Mutating a minibinder against a Limimaricola response regulator receiver protein

The binder covers a surface of the Limimaricola response regulator receiver protein where a loop with aromatic and methionine side chains lies beside a nonpolar helical patch bordered by arginines. The binder has 71 residues and initially meets this surface with helices 1 and 3.

Target sequence: MQYPVPDAAPEDRGSDPARIVIEVLARLKQLAPAGFALGLHIRFMTPRYMFEAYPAEWLEIYGREGLLMRDPTVRWAIGNHGAIRWSDFDEPEENGIFARARGFGLNHGHMRSIHQDGELSFGGFARTDREFTDREIDEIGALVQRLHDATHARETLGTEASARIHDMAVVMTRTAHPEG

Starting binder: MSDEEAQEMREKLQEILKKIEEAAEKGDPEVKELLKEFEKVIEEAYEKGLFSKEESEFYYAVLNYTRRLLQ

Structure prediction before any mutation:
């Protein structure tokens, strides 16, 4: 039987990792309205936290066809720190990934990658209507940095905070990819 | 068929990464041999035409990052 201890005092909300994640993901959805996919603290090809907000059909194709292993933006992110626009890549002759993504409204995008203290986090961000501005890319980068810091890989989040963050990933996926 | 063989190679690479993670957590020097095995599987899969150039480059990126992580 669990008897909950009263929640931490409200004054701790500003440092609560789960609340930071909620705030940042909401802003990222506004800045990247066609969606995004973001892996935090990736080790041995496995992210500690994964948030996916691309169209569900695209995510299904991407997984089924193994596009992760053929995606030049992912290879770039594993080896580089910073940001790069999708328009700065030559399209891979194999698969035509950028052309296929445009079929799902992923017309413009960029990859953000953080390599810090041996930790890796990266994500792709998309919009349909135009290229991201440099200011928007900088803001997204700062938001990804906030997530990286709030979910620091050297310190495992407590069970409750970790569960709340995983629950947010599920909610984000459902709301980002409504049926139809 | 070759798609099934390619999938077997991918599964082998995943298994080796798990062993590398376990060895690294213990400070086990076997990690060096496991990294060599990982690279050999990539080379074999590419030479047999089971991995495209792009997929091989992905696994080499993973290998290089893993080496940096373990230094």

All structures and outcomes here are computed, so each verdict reflects a predicted interface and not a measured affinity. Each variant is compared with the parent sequence, the best design up to that point. Target residues are marked as such, and all others belong to the binder.

1. The first variant combines L17W, E54N and F58Y. L17 touches target F44 and M45, E54 lies near the like-charged target E94, and F58 rests among target M45, L68, M69, V74 and I78. Predicted affinity is lower, and the parent stays. The variant cannot be placed reliably, so contacts offer no explanation.

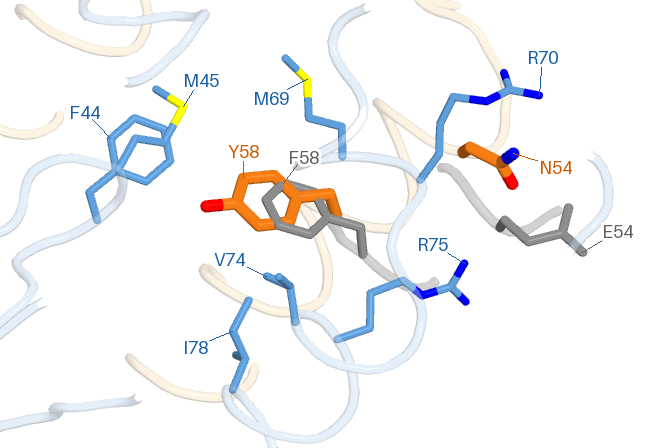
F58Y and E54N, with old side chains in gray, new ones in orange, and target residues including M45, M69 and I78 in blue. Only one of the repeated predictions is pictured each time, with dashes for its possible hydrogen bonds; the text follows the consensus of the predictions, so the two can differ.

2. E21A shortens a helix 1 side chain lying against target F44, while E54Q removes the helix 3 charge near target E94. The pair is predicted to diminish binding and is dropped. No dependable pose emerges, though losing the contact at position 21 may outweigh any relief of repulsion.

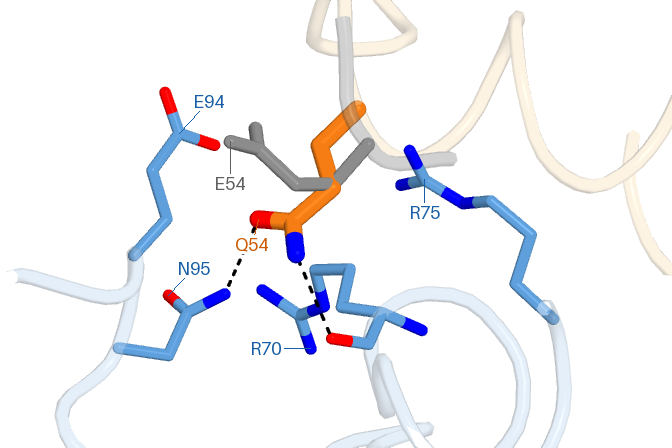
E54Q with target R70, R75, E94 and N95.

3. E54N, near target E94, returns with V62K, which replaces a helix 3 valine touching target M45. Predicted affinity is far lower, so neither is kept. The binding geometry is uncertain, but burying a charged lysine against methionine would plausibly be costly.

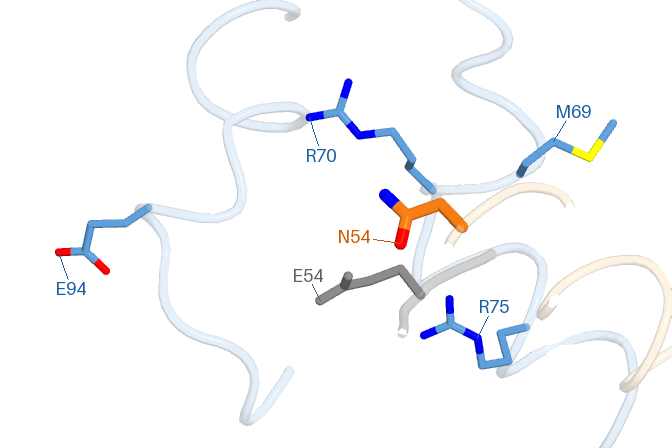
E54N with target M69, R70, R75 and E94.

4. E57D and Y65L both alter helix 3. E57 forms a salt bridge with target R75, while Y65 contacts target H115 and L120 and hydrogen-bonds to the backbone of target G118. The variant has lower predicted affinity and is set aside. Its placement is unresolved, although leucine cannot make that hydrogen bond and aspartate has less reach than glutamate.

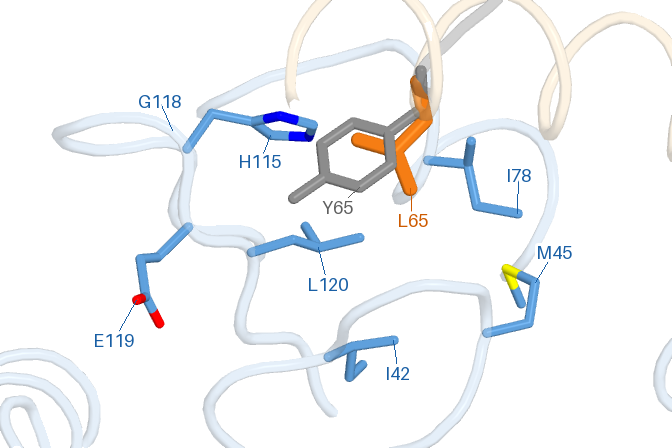
Y65L with target H115, G118 and L120.

5. E57L and Y65R change the same two residues, joined by R10I in helix 1, where arginine sits near the like-charged target R70. Predicted affinity is higher, and all three enter the parent sequence. I10 meets target M69, and L57 leans on target R75. R65 touches target I78 and L120 and hydrogen-bonds to the backbone of target I42, R43, F44 and G118. Arginine's several donors suit backbone carbonyls, and less repulsion at position 10 may also help, but the contributions cannot be separated.

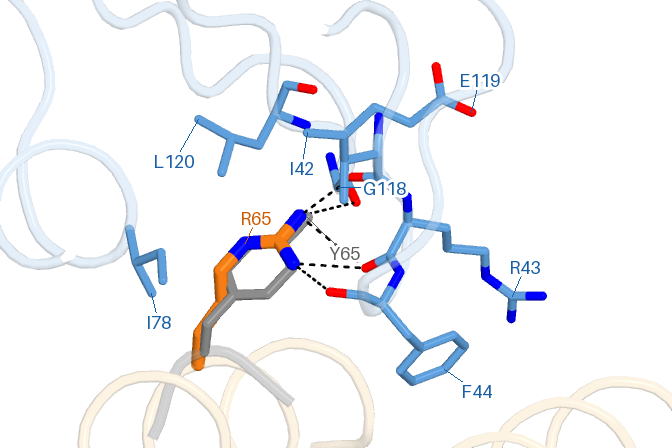
Y65R with target I42, R43, F44 and G118.

6. E47S changes a helix 2 residue with no lasting target contact, and F58Y adds a hydroxyl to the ring in the nonpolar patch. Predicted affinity is essentially unchanged, and the parent is retained. Y58 hydrogen-bonds to the backbone of target L68, but the binder shifts and R65 loses its bond to target R43. Gains and losses may cancel.

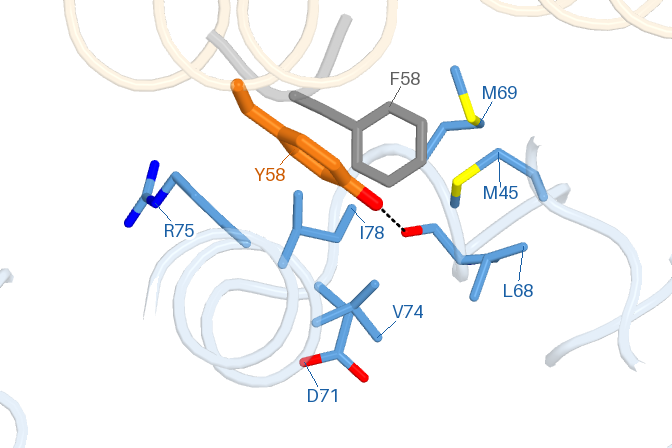
F58Y with target L68, M69, V74, R75 and I78.

7. E21F replaces the glutamate against target F44, and E55Q neutralizes a helix 3 residue that touches target M69 and forms a salt bridge with target R70. Together they are predicted to diminish binding sharply, and both are discarded. With no trustworthy pose, crowding at the loop and loss of the salt bridge are only possible causes.

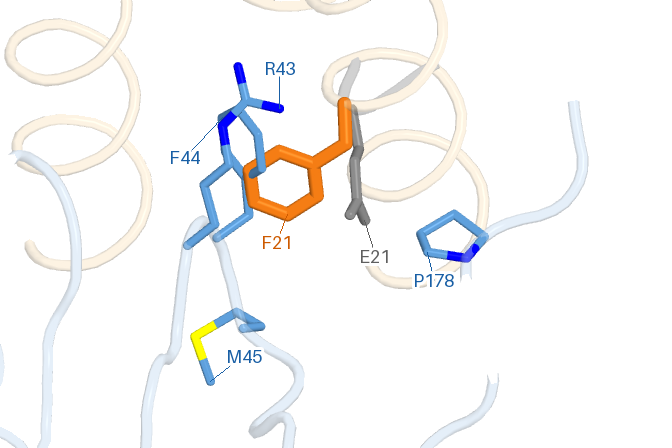
E21F, overlaid on the parent's pose, with target R43, F44 and M45.

8. E54D shortens a glutamate that only grazes target M69 and R75, while E55V replaces the salt-bridge partner of target R70. Predicted affinity is far higher, making this the parent sequence. D54 now lies against target R70, and V55 against target M69 and R70. The salt bridge from position 55 thus appears dispensable here, perhaps because valine covers nonpolar surface while aspartate keeps a negative charge near the arginine.

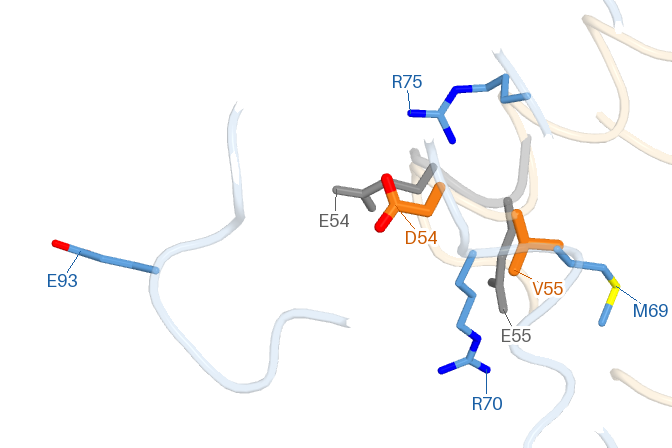
E54D and E55V with target M69, R70, R75 and E93.

9. L17K and L57F replace leucines that touch target M45 and R75, respectively. Predicted affinity falls steeply, so both leucines stay. The complex cannot be modelled with confidence. As with V62K, a charge beside target M45 may be unfavorable, though the larger ring could also contribute.

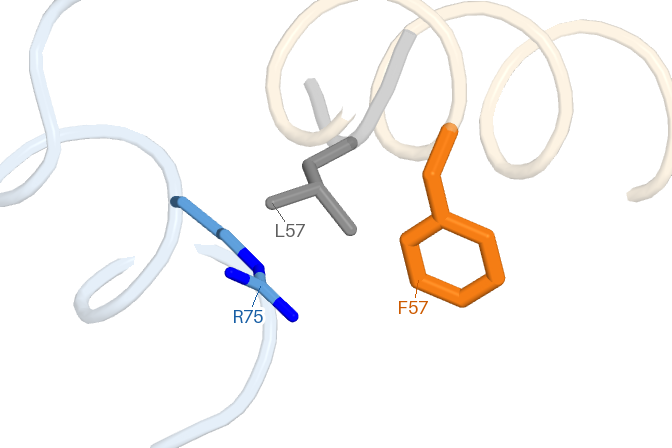
L57F with target R75.

10. Q14E adds a charge at a helix 1 position lacking a stable target contact, and F58Y revisits the ring touching target M45, M69, V74 and I78. This variant is predicted to diminish binding and is not adopted. E14 finds no partner, while Y58 gains target L68 but loses target M45. The hydroxyl may suit this nonpolar site poorly, although its effect is not isolated.

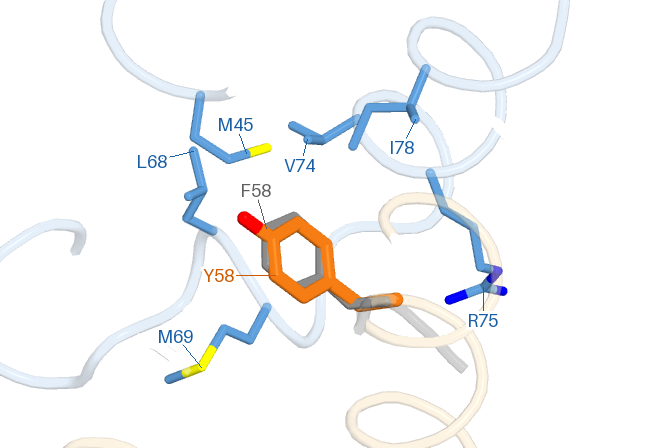
F58Y with target M45, L68, M69, V74 and I78.

11. I10R restores arginine where isoleucine touches target M69, and R65N shortens the side chain bonded to the target's backbone. Predicted affinity is lower, leaving the parent in place. R10 still reaches target M69, but N65 keeps only the contact with target I78. Asparagine is probably too short to make the backbone bonds.

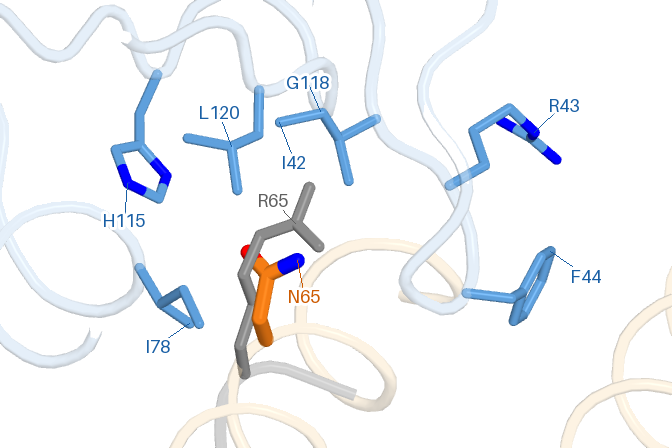
R65N with target I42, R43, F44, I78 and G118.

12. L17W and V62M enlarge two side chains that touch target M45. The result is a much lower predicted affinity, and neither is carried forward. W17 meets target F44 instead, and M62 merely brushes target I78. I10 also loses target M69, and R65 its bonds to target I42 and R43, suggesting that the added bulk disturbs the wider fit.

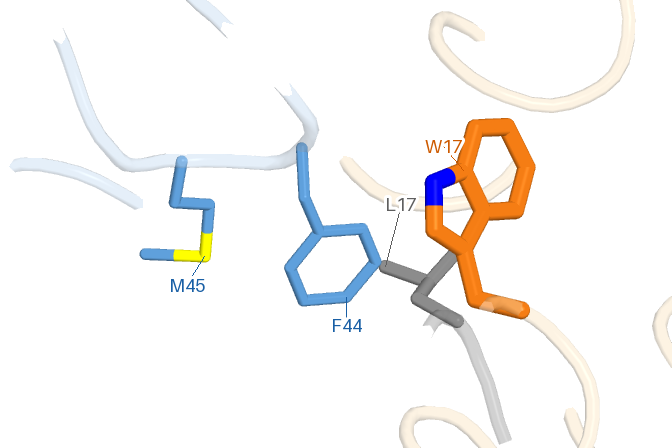
L17W with target F44 and M45.

13. I20F enlarges a helix 1 residue that just reaches target F44, and L69I reshapes a helix 3 residue touching target F44 and G118. Predicted affinity is about the same, so the parent stands. I69 keeps both contacts, F20 and A24 settle against target F44, and Y59 loses target M69. Extra contact at the loop may be offset by that loss.

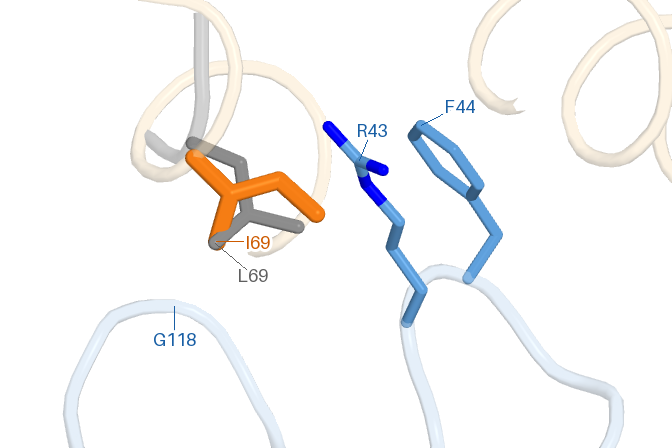
L69I with target R43, F44 and G118.

14. I20A and E21D shorten two neighbors, the first grazing target F44 and the second resting on it. The pair is predicted to boost binding and joins the parent sequence. D21 hydrogen-bonds to the backbone of target F44 and T46 and to that threonine's side chain. A20, along with V31 and L35 of helix 2, contacts target F44, although R65 loses its bond to that residue and L70 its contact. Smaller side chains probably let the ring nestle between the helices while aspartate secures the loop.

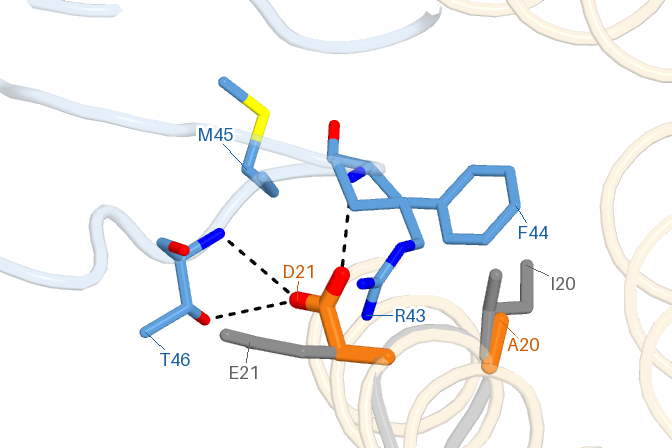
E21D and I20A, with the old binder overlaid on the new pose, beside target R43, F44, M45 and T46.

15. D21E lengthens that loop-bonding aspartate, and F58Y alters the ring touching target M45, M69 and I78. Predicted affinity is lower, and both are dropped. E21 trades the hydrogen bonds for a salt bridge with target R43, V31 and L35 lose target F44, and Y58 exchanges target M45 for target V74. Side-chain length at position 21 seems to matter, though tyrosine may share responsibility.

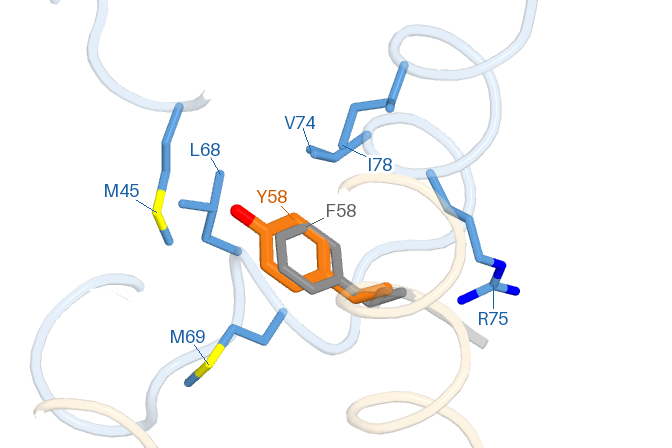
F58Y with target M45, M69, V74 and I78.

The best design overall is variant 14, carrying R10I, I20A, E21D, E54D, E55V, E57L and Y65R. Its predicted affinity is far higher than that of the starting binder, and its interface is modelled with confidence.

Final binder: MSDEEAQEMIEKLQEILKKADEAAEKGDPEVKELLKEFEKVIEEAYEKGLFSKDVSLFYYAVLNRTRRLLQ

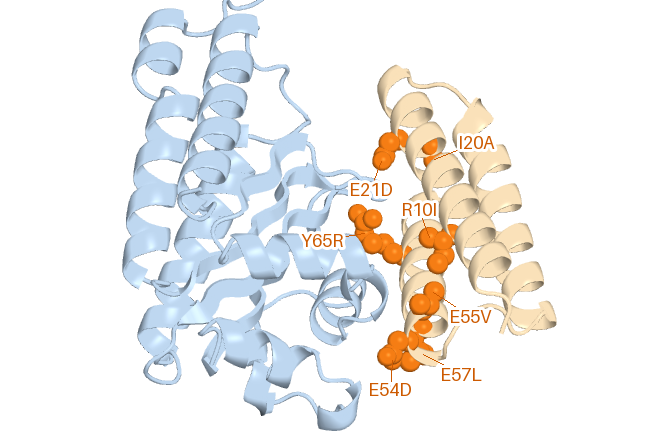
The final complex, with the target in pale blue, the binder in pale orange, and side chains that differ from the start as orange spheres.

At the target's loop, the predictions favor a roomy nonpolar cradle for target F44, formed by A20, V31, L35, T66 and L69, with leucine at 17 against target M45. They also favor side chains that reach the target's backbone: a short aspartate at 21 and a long arginine at 65. On the helical patch, they favor phenylalanine at 58, aliphatic residues at 10 and 55 against target M69, leucine at 57 along target R75, and aspartate at 54 beside target R70.

These preferences are inferred from mutations made in groups. With that limit, the predictions argue against lysine or extra bulk at 17 and 62, an aromatic ring at 21, and shorter side chains at 65. Tyrosine at 58 is never part of a variant with higher predicted affinity, even when it gains a hydrogen bond.